User: A tryptophan sits among phenylalanines and lysines at the site I'm studying on cold shock-like protein CspC. What does that surface want from a minibinder?

Target: MAKIKGQVKWFNESKGFGFITPADGSKDVFVHFSAIQGNGFKTLAEGQNVEFEIQDGQKGPAAVNVTAI

Starting binder: SPREERQIAAFVKFLINALEGAGVAGGKRLARNNFDAFLESVDEAERFVEEFGRVLAADPEKKRKYGIYYEFLKELLEEKRRAAQ

This is the structural model for those sequences.
């Protein structure tokens, strides 16, 4: 899968999910905390630059392998 | 809250985009999966369905394309209301 750059639009820490706006102007992508790579707290800040991949899921397109950049 | 309303609006936009190009059965499945997973309270579900309706009312093309899912979401809301009693 191709890596895509984007920015976190918002992330609701209590629900464990949010949305990423891809840098190429494509539609916003759902992200669940389980897709965030790294140690410690798996959370994202609004505006955080990320790289990720898109997979189709049961709730629509979702980000996977999300890393802060 | 303003934050909650912003998040609900973003969630409605996401679902409509995910429904684009879906067949009727697949689109209902997408709507149910999102409704069940992310709308925990009756209050959240009511606000989501209300916002979905507003988006469609403001855009005749979206109303034509996605009206069947709006009707389905209203059915899901009624199920949730009954389960909460």
């Amino acid at each position: 899968m191709a890596k895509i750059k984007g920015q976190v639009k918002w992330f609701n820490e209590s629900k464990g999910f949010g949305f990423i706006t891809p840098a190429d102007g494509s539609k916003d992508v759902f992200v669940h905390f389980s897709a965030i790579q790294g140690n410690g707290f798996k959370t994202l800040a609004e505006g955080q630059n990320v790289e990720f991949e898109i997979q189709d899921g049961q709730k629509g397109p979702a980000a996977v392998n999300v890393t802060a950049i | 809250s303003p934050r909650e309303e912003r998040q609900i609006a973003a969630f409605v936009k996401f679902l409509i985009n995910a429904l684009e190009g879906a067949g009727v059965a697949g689109g209902k499945r997408l709507a149910r999966n999102n409704f069940d997973a992310f709308l925990e309270s009756v209050d959240e579900a009511e606000r989501f369905v209300e916002e979905f309706g507003r988006v469609l009312a403001a855009d005749p093309e979206k109303k034509r394309k996605y009206g069947i899912y709006y009707e389905f979401l209203k059915e899901l809301l009624e199920e949730k209301r009954r389960a909460a009693q």

Advisor: We can compare swaps round by round against the current lead, the best design so far. Every structure and outcome here is computed, and none comes from a binding measurement.

User: What does R6Q do in the binder's first helix?

Advisor: R6Q scores about level with the start, which remains the current lead. Neither arginine nor glutamine keeps a steady hold on the target here, so the charge seems dispensable. Binder F11 loses contact with target F19, at no evident cost.

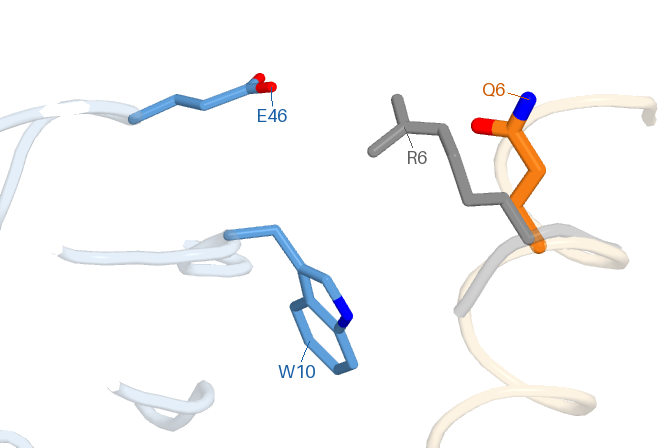
R6Q with target W10 and E46, showing the old side chain in gray, the new one in orange and target residues in blue. Throughout, dashed lines are the polar contacts of just the one model drawn; some don't hold up in repeat predictions, and the text doesn't count them.

User: What about F14L, in the same helix?

Advisor: F14L is expected to hurt. The binder's phenylalanine rests against target F19, F30 and P61, whereas the leucine variant cannot be placed with confidence. Leucine is hydrophobic too, but this patch may need a broad aromatic ring.

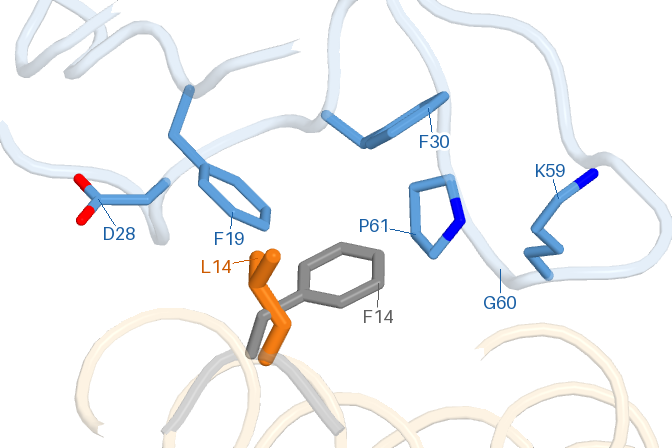
F14L laid onto the earlier design's pose, with target F19, F30 and P61.

User: And F14P?

Advisor: F14P scores below the current lead, and its placement is also uncertain. Proline removes the ring that meets target F19, F30 and P61, and it lacks the backbone NH that a helix uses for hydrogen bonding. Either could contribute.

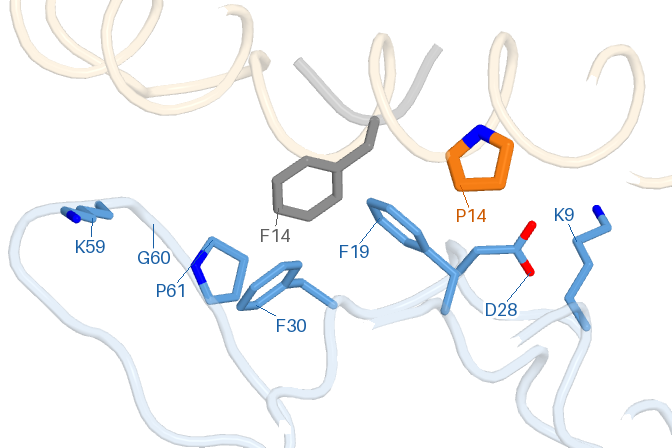
F14P with target residues including F19, F30 and P61.

User: How does A18S/E40D fare?

Advisor: A18S/E40D brings a large predicted gain and becomes the current lead. In the first helix, binder A18 only grazes target P61, while serine also brushes K59 and G60. In the binder's loop, D40 keeps the salt bridge that E40 makes to target K15.

Binder F14 now reaches target V29, and the backbone of binder F38 hydrogen-bonds to target K15. The shorter acid may draw the loop closer, but neither swap can be credited separately.

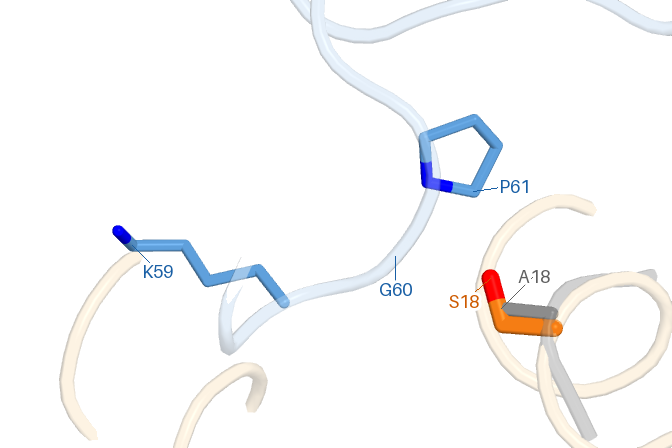
A18S with target K59, G60 and P61.

User: What happens with Q7Y/N34Q?

Advisor: Predicted affinity is lower with Q7Y/N34Q. In the first helix, binder Q7 touches target W10 and hydrogen-bonds to N12; tyrosine lies against target W10, K15 and F17 without that bond. In the second helix, glutamine preserves binder N34's bond to the target K59 backbone. Binder F14 slips off target K59 and G60, and binder F38 loses its backbone bond. Lost hydrogen bonds may be the cost, though either swap could be responsible.

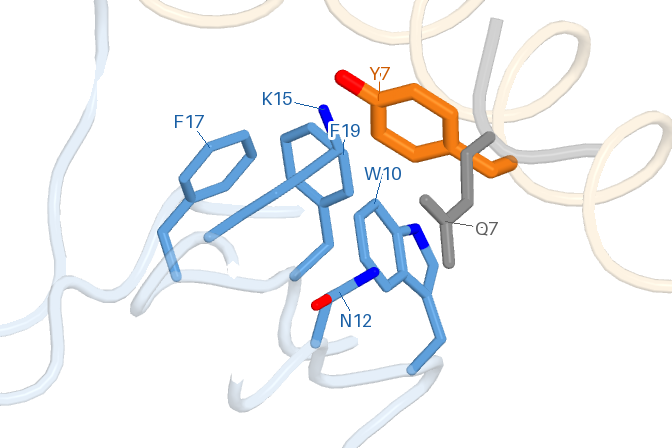
Q7Y with target W10, N12, K15, F17 and F19.

User: And N33H, in the second helix?

Advisor: N33H is predicted to bind much more weakly. Binder N33 sits against target Q58 and hydrogen-bonds to its backbone. Histidine may not reproduce that amide's geometry, but there is no reliable pose to check.

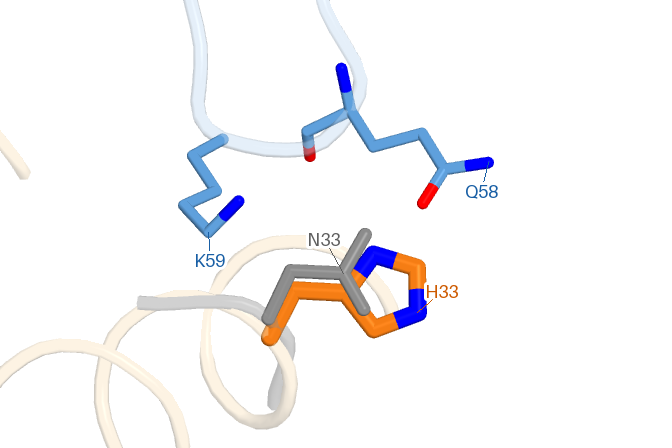
N33H with target Q58 and K59.

User: What does D40K do?

Advisor: D40K is a large predicted loss. The loop's salt bridge to target K15 disappears, and the new lysine finds no lasting partner. Binder F11 also loses target W10, F17 and F19. A positive charge facing a lysine plausibly unsettles this side of the interface.

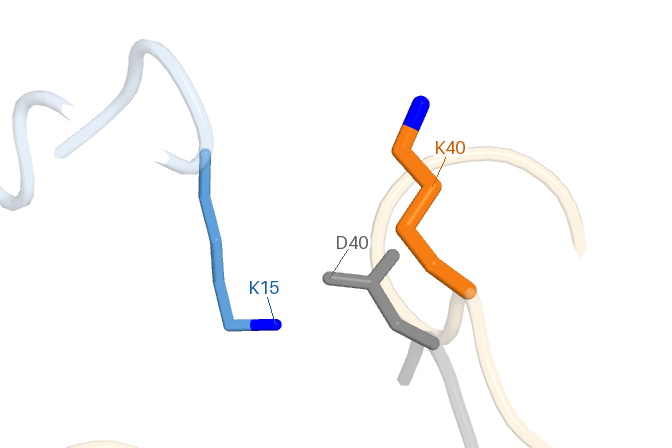
D40K with target K15.

User: How about N17Y/S18I?

Advisor: N17Y/S18I scores far below the current lead. Beforehand, binder N17 leans on target K27, and binder S18 skims target K59, G60 and P61. Larger side chains might crowd the first helix against the target, but the variant's placement is too uncertain to say.

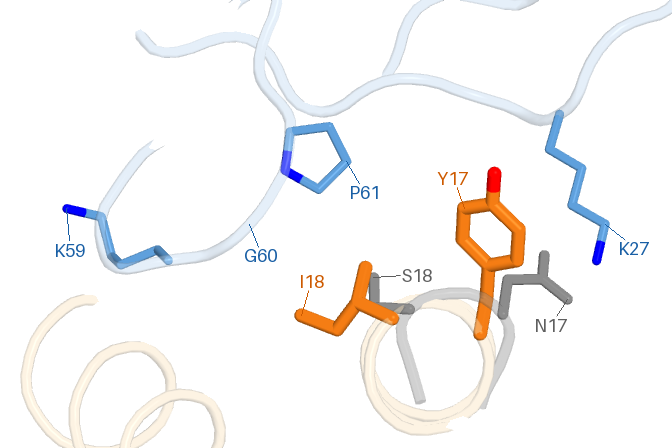
N17Y/S18I with target K27, K59, G60 and P61.

User: And S18N/N34A?

Advisor: S18N/N34A is expected to hurt badly, and it yields no dependable pose. Asparagine adds bulk near target G60 and P61, while alanine removes the amide that bonds to the target K59 backbone. This round cannot separate those effects.

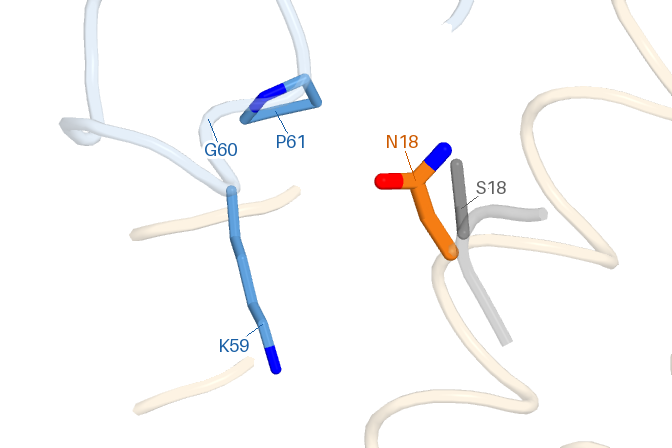
S18N with target K59, G60 and P61.

User: What comes of A10D, in the first helix?

Advisor: A10D is predicted to bind more tightly and joins A18S/E40D in the current lead. Alanine simply touches target W10 and F19. Aspartate keeps those contacts, forms a salt bridge with target K9 and hydrogen-bonds to target W10, whose ring NH is a natural partner for a carboxylate. These additions apparently outweigh the nearby negative charge of target D28 and some lost packing elsewhere.

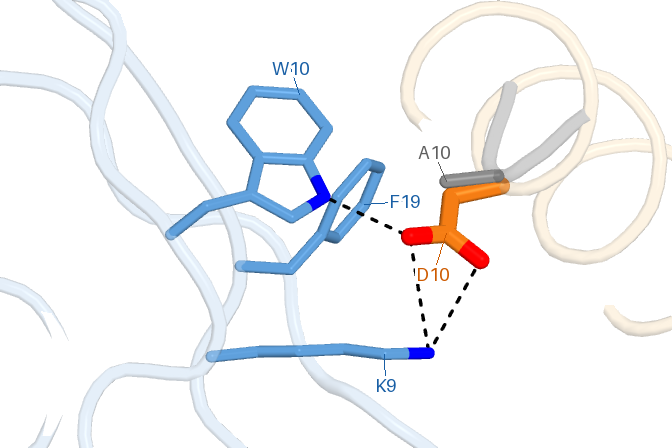
A10D with target K9, W10 and F19.

User: What about D10W/F38L?

Advisor: Predicted affinity is far lower for D10W/F38L. The binder's new tryptophan contacts target K9, W10 and F19 and hydrogen-bonds to D28, but gives up the salt bridge and the bond to the target's tryptophan. In the second helix, leucine retains binder F38's contacts with target F17 and F30 but loses K59. The missing charge, the missing phenyl ring or both could explain the drop.

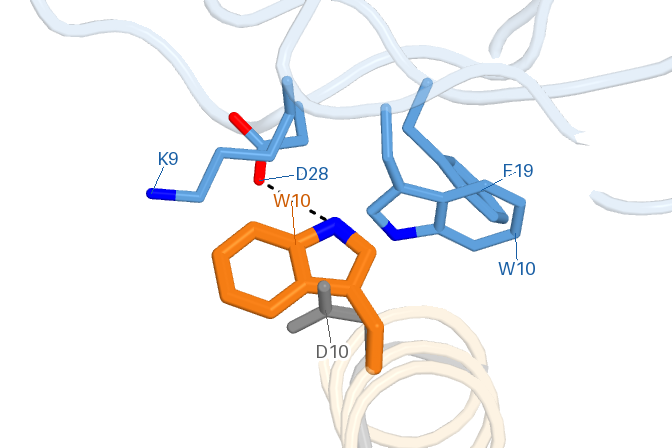
Binder swap D10W with target K9, W10, F19 and D28.

User: And F11M?

Advisor: F11M scores far above the current lead and is carried forward. In the first helix, phenylalanine meets target W10, F17 and F19; methionine covers these and also reaches K15. Binder F14 picks up target D28 and V29, and binder F38 picks up target F19, although binder D10 and N34 shed some packing. A flexible side chain probably fits among the target's rings more easily, letting its neighbors settle.

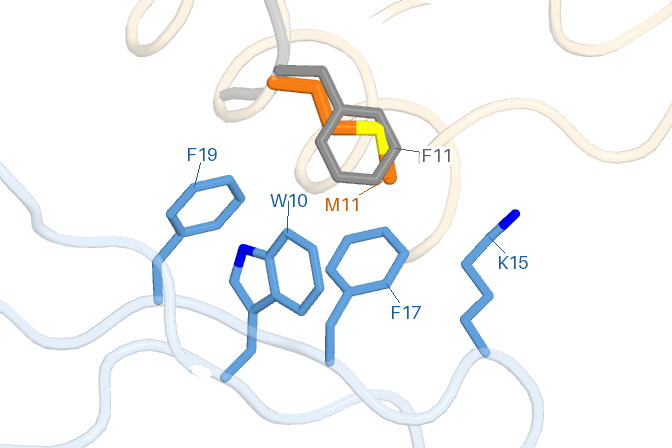
F11M with target W10, K15, F17 and F19.

User: How does Q7E/F14Y compare?

Advisor: Q7E/F14Y leaves predicted affinity about unchanged, so the current lead stays. Glutamate keeps glutamine's contact with target W10 and its bond to N12. Tyrosine covers much the same patch as phenylalanine and adds hydrogen bonds to the backbone of target G60 and P61, while binder M11 loses target W10. The new bonds may only repay the cost of burying a hydroxyl, or the swaps may offset each other.

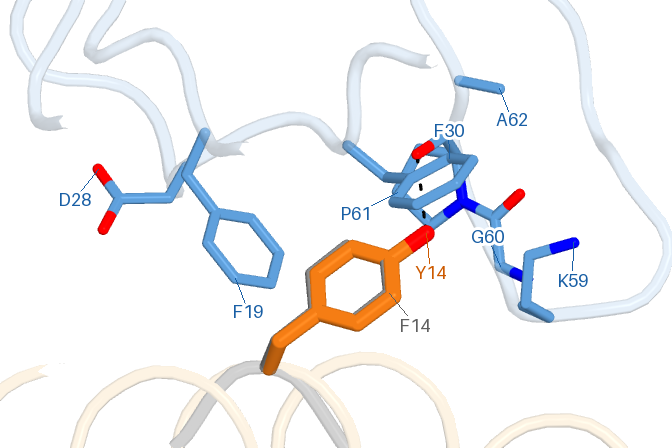
F14Y with target residues including F19, F30, G60 and P61.

User: What does K13W/E44N do?

Advisor: K13W/E44N produces a large predicted loss. It removes binder K13's positive charge from beside target K9, but also breaks the salt bridge from binder E44, in the third helix, to target K15. Neither replacement engages the target steadily, and binder M11 and F38 lose their contacts with K15 too. That suggests the acid matters, though the tryptophan may share the blame.

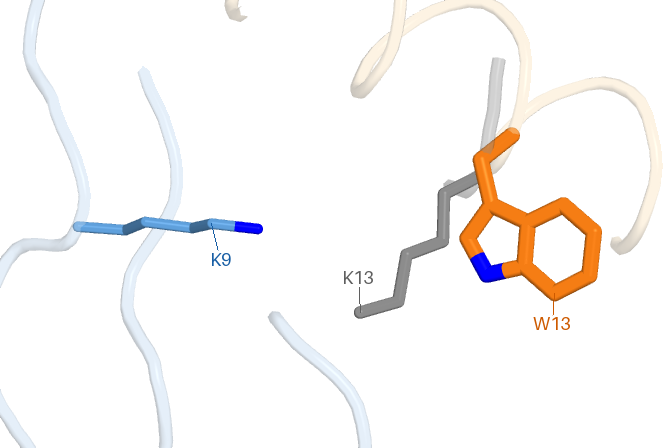
K13W with target K9.

User: And E44F?

Advisor: E44F is predicted to bind more weakly. Phenylalanine lies against target K15 but cannot form glutamate's salt bridge. Binder M11 loses target K15, and binder F14 loses target D28 and V29. Charge pairing seems more useful here than nonpolar contact.

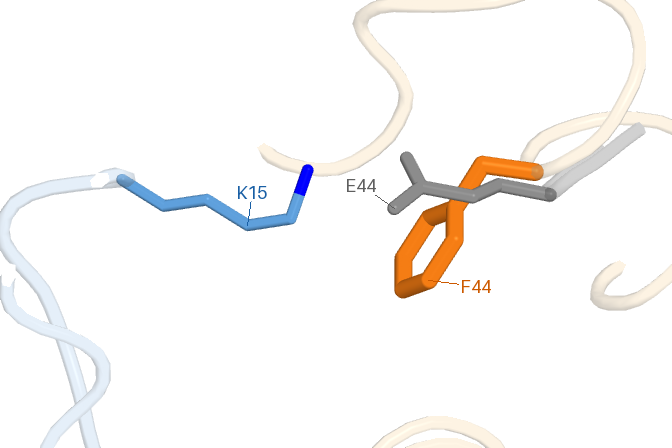
E44F with target K15.

User: How about N33W/E44G?

Advisor: N33W/E44G scores below the current lead. Tryptophan trades asparagine's bond to the target Q58 backbone for contact with target F30 and K59, while glycine abandons the salt bridge to target K15. Binder N34's bond and A37's contact with target K59 also go. The new packing apparently fails to make up for these losses, with neither swap isolated.

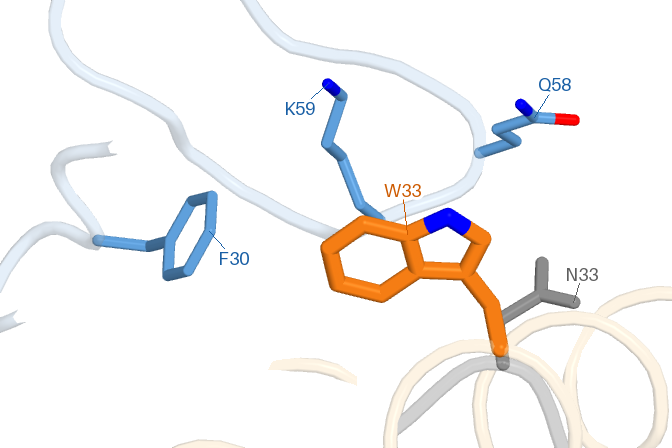
N33W with target F30, Q58 and K59.

User: What happens with N34A alone?

Advisor: N34A scores about the same as the current lead and is not kept. Alanine only brushes target K59, losing asparagine's bond to its backbone, but binder S18 now bonds to that backbone and may compensate. This hints that the S18N/N34A loss involves giving up the serine, although the surrounding design differs between those rounds.

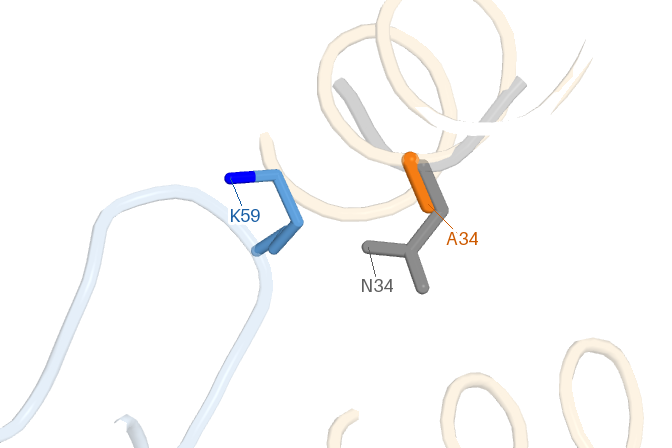
N34A with target K59.

User: Which design comes out best overall?

Advisor: The one carrying A10D/F11M/A18S/E40D, which scores far above the start and has a confidently predicted interface.

Its sequence: SPREERQIADMVKFLINSLEGAGVAGGKRLARNNFDAFLDSVDEAERFVEEFGRVLAADPEKKRKYGIYYEFLKELLEEKRRAAQ

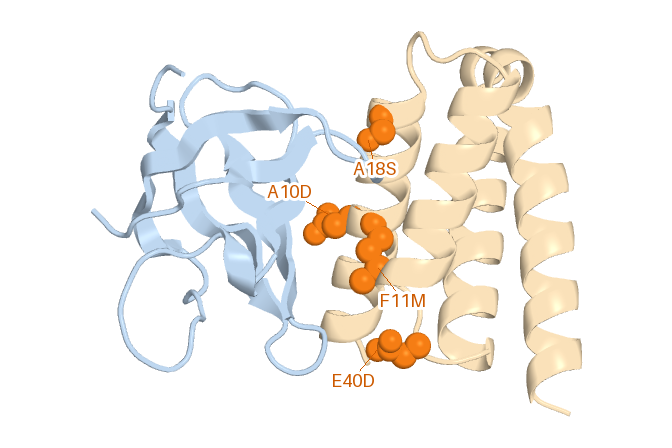
The whole final complex, with the target in pale blue, the binder in pale orange and side chains that differ from the start as orange spheres.

User: So what does this target want from a binder?

Advisor: The predictions favor a hydrophobic center with acids around it. Flexible M11 on the binder suits target W10, F17 and F19, and an aromatic ring at binder position 14 suits target F19, F30 and P61. Binder F38 extends that center, though its contribution is never isolated.

Around it, they favor binder D10 for target K9 and W10, and binder D40 and E44 for target K15. They also favor binder N33 against the target Q58 backbone. Paired swaps suggest, less firmly, a small serine at binder position 18 and a hydrogen-bonding partner for target N12 at position 7. The binder tolerates R6Q and, with S18 present, N34A.

The predictions argue against leucine or proline at binder position 14, histidine at 33, a positive charge at 40 and losing the acid at 44. Bulky rings in place of the binder's polar contacts generally accompany predicted losses, even when they touch more of the target.